# Mutating a nanobody against a Phnomibacter alpha/beta hydrolase

The target, an alpha/beta hydrolase from Phnomibacter: MHPIEWTMPDAGETLPQYAARLAAQIQHPQPILLGVSFGGMLATEISRIMPVQQTIIISSCKCKQELPAWMRTAGKLRLHKIIPYWMVTQFSSLNKYIFDTQSKAEDPYIKQMMLKDTHHLFVKRAVNMILTWQAQTPAHNIMHIHGRADKLLLPKRVQANYWLNDAGHFMIWNRADEVSQYINAILDSLVKG

The starting nanobody, numbered sequentially along the chain: QVQLQESGGGLVQAGGSLRLSCAKSGRSRSAIVVGWFRQAPGKEREFVAAINWINGDTNYADSVKGRFTILRDKGMNTAYLQMNSLEPEDTAVYYCAADYLEDIDNYEYDFWGQGTQVTVSS

The predicted pose of the binder on its target:
């Protein structure tokens, strides 16, 4: 299992454009993709442009309709271009929590992706990509794991396949064992037969 | 190789109780759904109860609600079916089943036990 190396997004780069650049790192003809939060949106967009065996997303969205209304409105009003750096730190908590080693996920790939440091510029450009995301329909072949208490990406807006009760957006950290059990079940279902 | 092992069946008088056990082993340990089905002689196999191993959500057939309880012990990799207020109509072979992913369309689970006989006498 090979983590995708994060490169700095270009100024003004859209989520599909960034996904295409990162997809060039993938050597497998039909990989299994795994992404958390922004990484899940990115994995979703990679799934639109290449064959994948299975995409698994955690605490994430599959299209812009699954974003909270305020995020869609902020992008429509171009608020992403005037967001101060202190507001960017609110979104960087997603990446900071990803690097939290509280997680005991059984899959080393998830842990390794989450331990990378996150540059403030990266977060700003990632927020821009989320707020301007135009995908209207979800990509195919997505298994989505989500928390019923997620306050950032609202349960009422997402159509997840698997849920954790009383779990928030950062469940990959504080409910890592349960999340890993869902991931392992999905992976085992693929090698069956 | 045995993936699900049932135990706890037997003969009980009407109004009595039994507790069935189902131990997950091998590849079934990662299954997220564990359920119980039953089949009386000459009848179709029918759903009894299921539990999501991860989040603990349960589902019951109407005929057993309030009388049967499905439980799990993650540490022992074992599911239980507590059957109270048993009636002669509950007489059947009870099968434990497990599935990697929840499939409610046709109840074709990935793993099945051998079955254990439950007989309720009047």
């Amino acid at each position: 299992m090979h983590p995708i190396e994060w490169t700095m997004p270009d100024a003004g780069e859209t989520l599909p454009q960034y996904a295409a650049r990162l997809a060039a790192q993938i050597q497998h003809p039909q990989p299994i993709l795994l992404g958390v939060s922004f990484g899940g949106m990115l994995a979703t967009e990679i799934s639109r442009i290449m064959p994948v065996q299975q995409t698994i997303i955690i605490s994430s969205c599959k299209c812009k309709q699954e974003l909270p209304a305020w995020m869609r409105t902020a992008g429509k009003l171009r608020l992403h271009k005037i967001i101060p750096y202190w507001m960017v730190t609110q979104f960087s908590s997603l990446n900071k929590y990803i690097f939290d080693t509280q997680s005991k996920a059984e899959d080393p790939y998830i842990k390794q992706m989450m331990l990378k440091d996150t540059h403030h510029l990266f977060v700003k450009r990632a927020v821009n990509m989320i707020l301007t995301w135009q995908a209207q329909t979800p990509a195919h072949n997505i298994m989505h794991i989500h928390g019923r208490a997620d306050k950032l990406l609202l349960p009422k807006r997402v159509q997840a396949n698997y849920w954790l009760n009383d779990a928030g957006h950062f469940m990959i950290w504080n409910r890592a064992d349960e999340v890993s059990q869902y991931i392992n079940a999905i992976l085992d279902s693929l090698v069956k037969g | 190789q045995v993936q699900l092992q049932e135990s706890g069946g037997g003969l009980v008088q009407a109004g009595g109780s039994l507790r069935l056990s189902c131990a997950k082993s091998g590849r079934s340990r990662s299954a997220i759904v564990v359920g119980w089905f039953r089949q009386a002689p000459g009848k179709e196999r029918e759903f009894v109860a299921a539990i999501n191993w991860i989040n603990g959500d349960t589902n019951y057939a109407d005929s057993v609600k309030g009388r049967f309880t499905i439980l799990r012990d993650k540490g022992m990799n074992t599911a239980y079916l507590q059957m109270n207020s048993l009636e002669p109509e509950d007489t059947a072979v009870y099968y434990c089943a497990a599935d990697y992913l929840e499939d409610i369309d046709n109840y074709e689970y990935d793993f099945w036990g051998q079955g254990t006989q439950v007989t309720v006498s009047s």

All structures and binding effects here are computed predictions rather than laboratory measurements.

1. Q: Do you think I54R, in CDR2, pushes the predicted affinity up or down? A: Down, by a lot. The binder's Ile54 rests against Glu178, Gln181 and Tyr182 on a target helix, whereas the mutant has no reliable docked position. Arginine might seem a good partner for Glu178, but it is probably too long and polar for this spot.

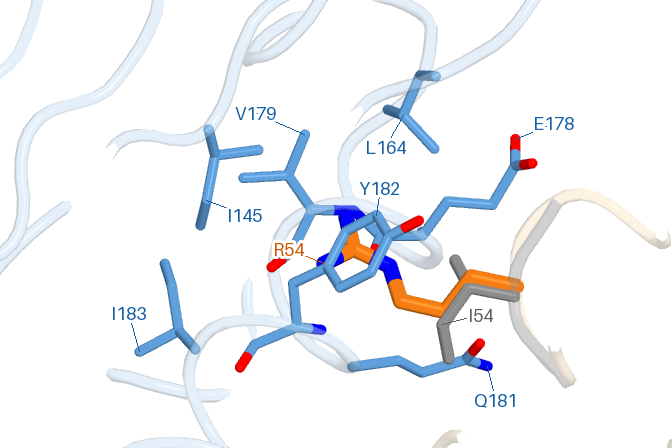
I54R overlaid on the parent's pose near target Glu178, Gln181 and Tyr182, with the old side chain gray, the new one orange and target residues blue. Here and below, any dashes link polar atoms that lie close in one sampled model; the text counts only contacts that most of the models share.

2. Q: D57Y, in CDR2, would impair predicted recognition of the target. True? A: True. The binder's Asp57 hydrogen-bonds to Asn165 in a target loop, and with tyrosine the model cannot place the nanobody with confidence. A bulky ring is likely a poor substitute for that short polar link.

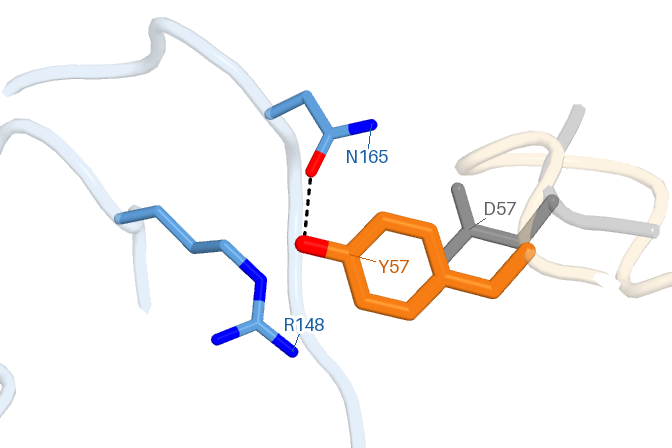
D57Y beside target Arg148 and Asn165.

3. Q: Is predicted binding better after I32T/Y100T, in CDR1 and CDR3? A: No, it is far worse, and no dependable pose emerges. In the parent sequence, Ile32 lies against the target's Tyr162 and Tyr182, and Tyr100 against its Asp188 and Ser189. Threonine offers less nonpolar surface at both sites, though either mutation could be responsible.

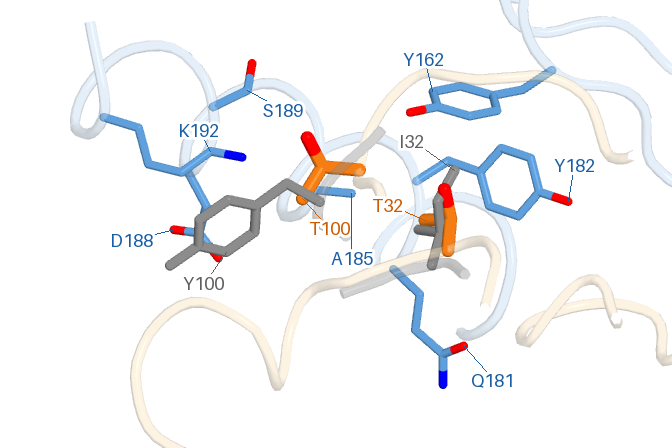
I32T/Y100T with target Tyr162, Tyr182, Asp188 and Ser189.

4. Q: Which way does I32V/I54V move the computed affinity? A: Up, and both mutations join the parent sequence. The binder's Val54 keeps isoleucine's contacts with target Glu178, Gln181 and Tyr182, while Val32 keeps Tyr182 but loses Tyr162 in this model. Valine is still nonpolar and branched but one carbon smaller, so it may fit more comfortably. The two contributions cannot be separated.

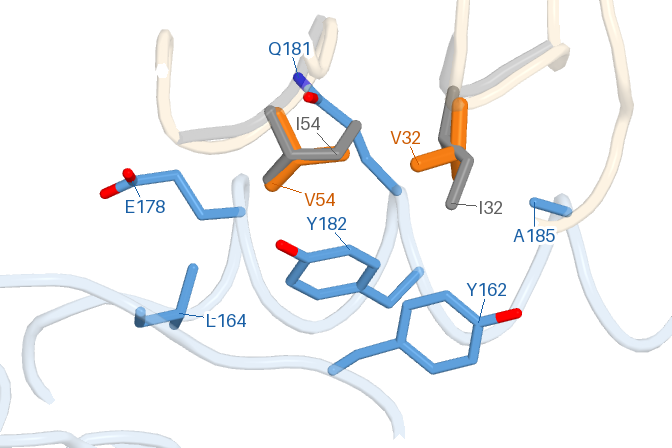
I32V/I54V with target Tyr162, Glu178, Gln181 and Tyr182.

5. Q: S30D/L101I, in CDR1 and CDR3, would weaken modelled recognition. True? A: True. The binder's Ser30 hydrogen-bonds to target Asp188. Asp30 instead brings a like charge close to it, while forming a salt bridge with target Lys104. The binder's Leu101 touches target Met143, Tyr162, Ile186 and Ser189, but Ile101 only grazes Tyr162. Elsewhere, Val32 gains the target's Ala185 and Val54 loses its Gln181. Charge repulsion is a plausible cause, though it is not tested alone.

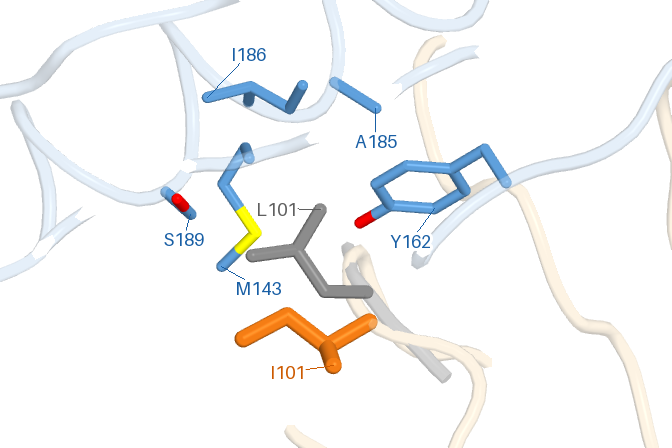
L101I near target Met143, Tyr162, Ile186 and Ser189.

6. Q: Does L101K improve predicted binding, or not? A: It does, and it enters the parent sequence. Lys101 gives up leucine's nonpolar contacts and only brushes target Tyr162. However, the neighbouring binder residue, Glu102, gains hydrogen bonds to the target's Trp163 backbone and Tyr182. The benefit may be indirect, with lysine letting CDR3 settle against the target strand that carries Trp163.

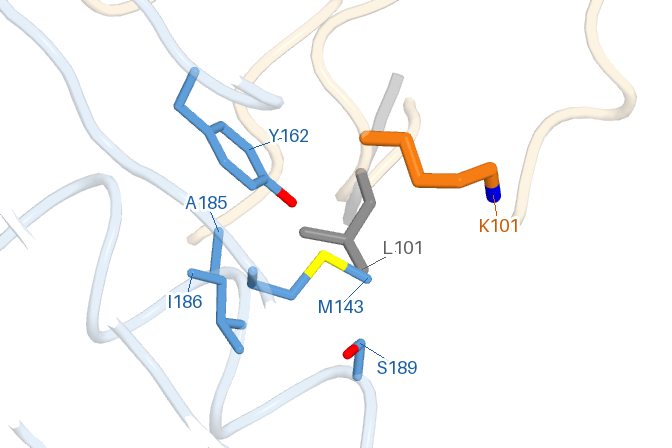
L101K near target Met143, Tyr162, Ile186 and Ser189.

7. Q: Would you expect N55F/E102L, in CDR2 and CDR3, to raise or lower affinity? A: The prediction falls sharply, with no trustworthy pose. The binder's Asn55 and Glu102 each hydrogen-bond to the target's Trp163 backbone and Tyr182, and Glu102 also leans on Tyr162 and Trp163. Phenylalanine and leucine side chains cannot make those bonds. Despite its aromatic rings, this patch seems to need polar partners.

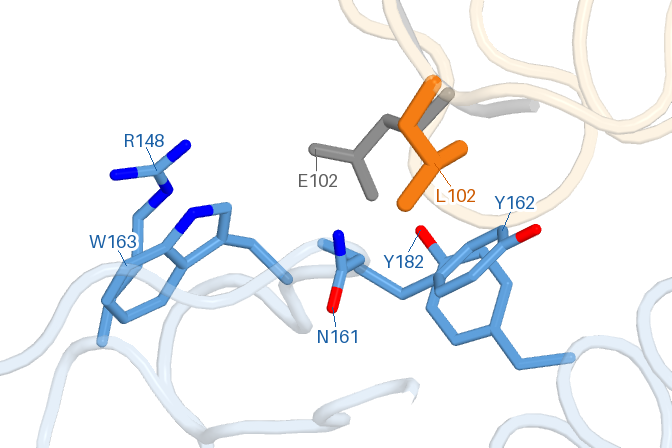
E102L overlaid on the parent's pose near target Tyr162, Trp163 and Tyr182.

8. Q: W53S/V54L, in CDR2, would harm predicted recognition. True? A: True, and severely, leaving the binder's placement uncertain. The parent's Trp53 makes only glancing contact with target Gln181, while Val54 sits against Glu178, Gln181 and Tyr182. Leucine branches farther from the backbone than valine or isoleucine and may fit badly. Removing tryptophan could also unsettle the loop.

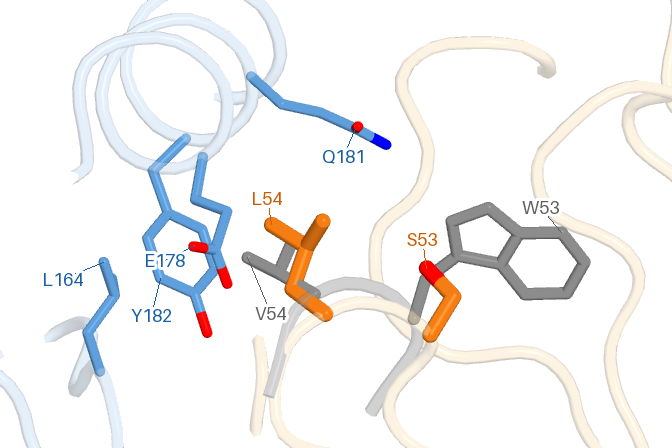
W53S/V54L with target Leu164, Glu178, Gln181 and Tyr182.

9. Q: Is modelled binding stronger after E102D/N106S, both in CDR3? A: Yes, and the parent sequence takes both. The binder's Asp102 keeps the contact with target Tyr162 and the hydrogen bond to the Trp163 backbone, but drops glutamate's packing against Trp163 and its bond to Tyr182. Position 106 has no lasting target contact either way. A shorter acid might hold the backbone bond with less freedom to move, but the contacts alone do not explain the gain.

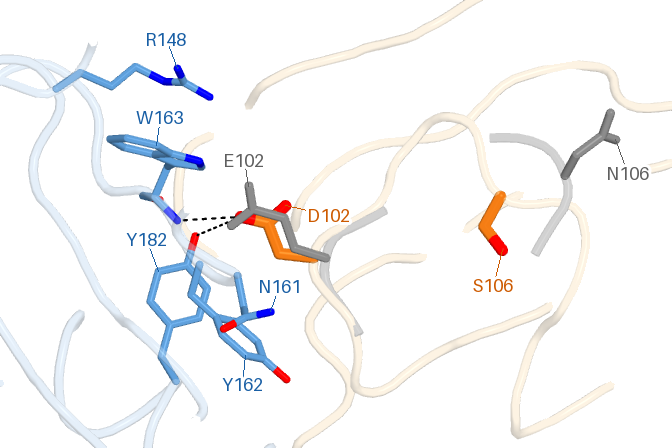
E102D/N106S with target Tyr162, Trp163 and Tyr182.

10. Q: What is your guess for R27Q, in CDR1: predicted affinity up or down? A: Neither, it seems, so the parent sequence stands. Position 27 makes no steady contact with the target as arginine or glutamine, which probably explains why its charge matters so little.

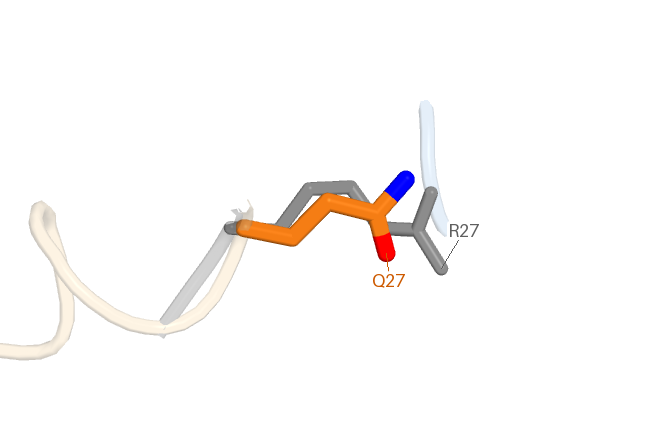
R27Q, with no target residue near enough to draw.

11. Q: R29S, also in CDR1, would impair computed recognition. True? A: Not true; it holds about steady, and the parent keeps Arg29. Although it sits next to the binder's Ser30, neither the long arginine nor the small serine consistently reaches the target.

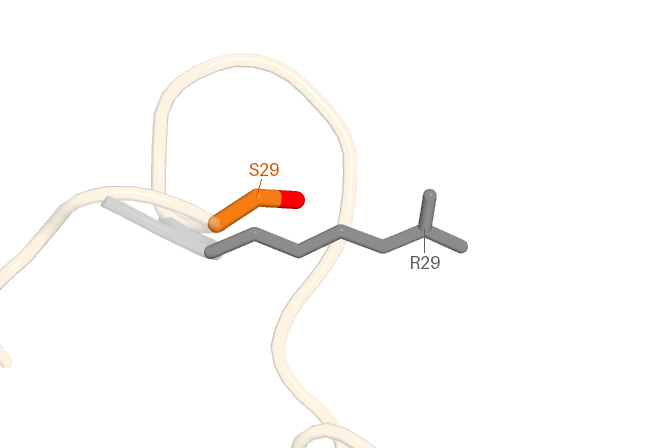
R29S, with no target residue within drawing range.

12. Q: Is predicted binding better with R27Q/D105G, in CDR1 and CDR3? A: No, it is essentially unchanged, and neither mutation is kept. Gln27 now skims target Lys192, while position 105 still has no stable contact. The binder's Tyr100 and Asp110 also come to rest against Lys192, and Asn55 loses a backbone hydrogen bond with target Asn165. These shifts may be minor or may cancel.

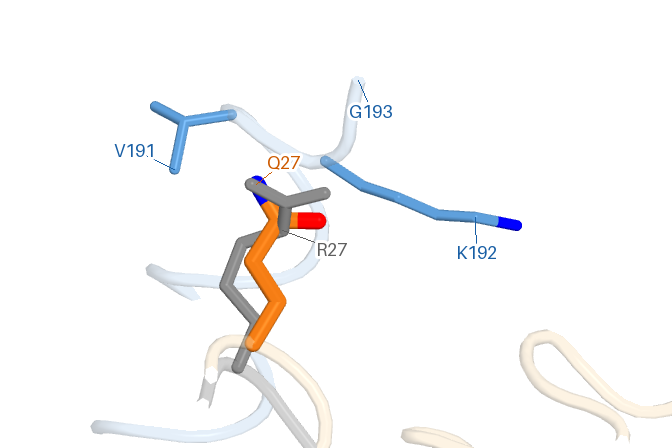
R27Q near target Val191, Lys192 and Gly193.

13. Q: Does V34T, in CDR1, nudge the expected affinity up or down? A: Neither noticeably, so Val34 stays. Threonine has a similar shape, and neither residue engages the target. The binder's Val32 loses contact with target Tyr162, which it touches in the current parent, and Asn55 stops packing against target Asn165, at no apparent cost.

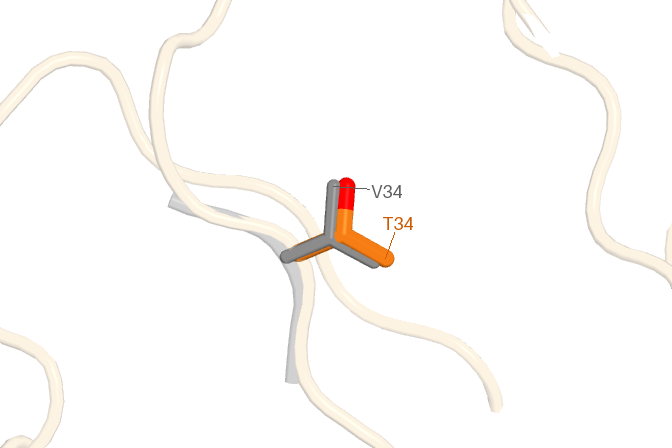
V34T, with no target residue close enough to show.

14. Q: K101E/D110S, both in CDR3, would reduce predicted recognition. True? A: True, and by a wide margin. Glu101, like lysine, hardly touches target Tyr162. Position 110 has no steady contact before or after, although Asp110 pairs with target Lys192 in the starting design. The contacts do not account for the drop. Reversing the charge beside the binder's Asp102, or losing Asp110, might disturb the loop's shape.

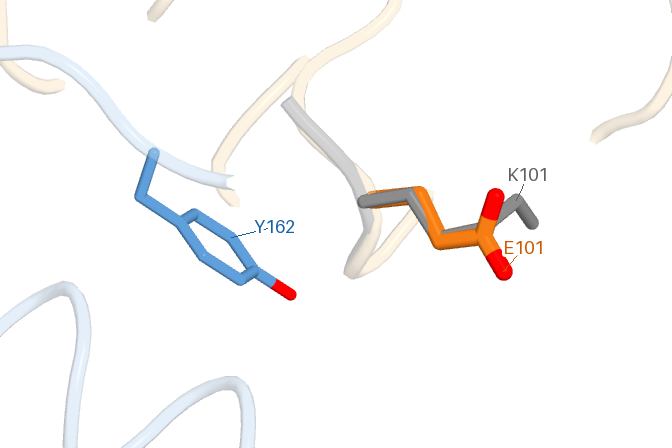
K101E beside target Tyr162.

15. Q: Is computed binding better after Y100F, in CDR3? A: No, it is about the same, and Tyr100 remains. Both rings lie against target Ala185, Asp188 and Ser189, and both residues make a backbone hydrogen bond with target Tyr162. The binder's Asn55 loses its backbone bond with target Asn165. Tyrosine's hydroxyl appears dispensable.

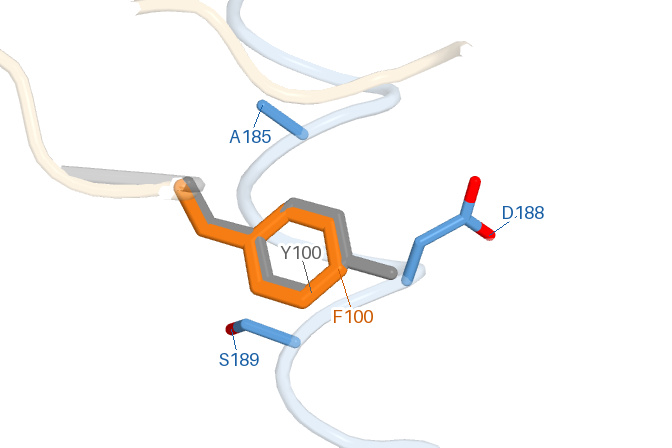
Y100F against target Ala185, Asp188 and Ser189.

The best design comes from trial 9 and carries I32V/I54V/L101K/E102D/N106S. It is predicted to bind far better than the start, with moderate confidence in the modelled interface.

Its sequence: QVQLQESGGGLVQAGGSLRLSCAKSGRSRSAVVVGWFRQAPGKEREFVAAINWVNGDTNYADSVKGRFTILRDKGMNTAYLQMNSLEPEDTAVYYCAADYKDDIDSYEYDFWGQGTQVTVSS

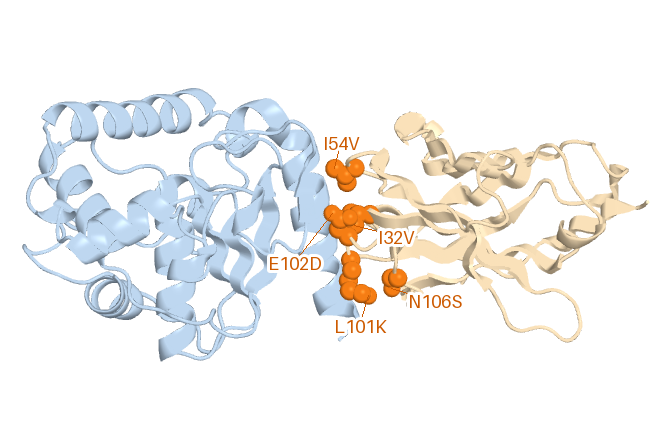
The final complex, with the target pale blue, the binder pale orange and the side chains that differ from the start as orange spheres.

So what does this target want? The predictions favor compact nonpolar side chains around its Tyr182, with valines at binder positions 32 and 54 outperforming isoleucines as a pair. They also favor an aromatic ring at 100, either tyrosine or phenylalanine, against the helix bearing Ala185, Asp188 and Ser189.

Short polar side chains carry the rest of the modelled interface. The binder's Asn55 and Asp102 hydrogen-bond to the target's Trp163 backbone, Asn52 and Asn55 to its Tyr182, Asp57 to its Asn165, and Ser30 to its Asp188. Lysine is preferred to leucine at 101 despite making little contact, while binder positions 27, 29, 34 and 105 tolerate the substitutions tried.

The predictions argue against arginine at 54 and tyrosine at 57. On the less certain evidence of paired mutations, they also discourage nonpolar side chains at 55 and 102, acids at 30 and 101, threonines at 32 and 100, and serine at 53 combined with leucine at 54.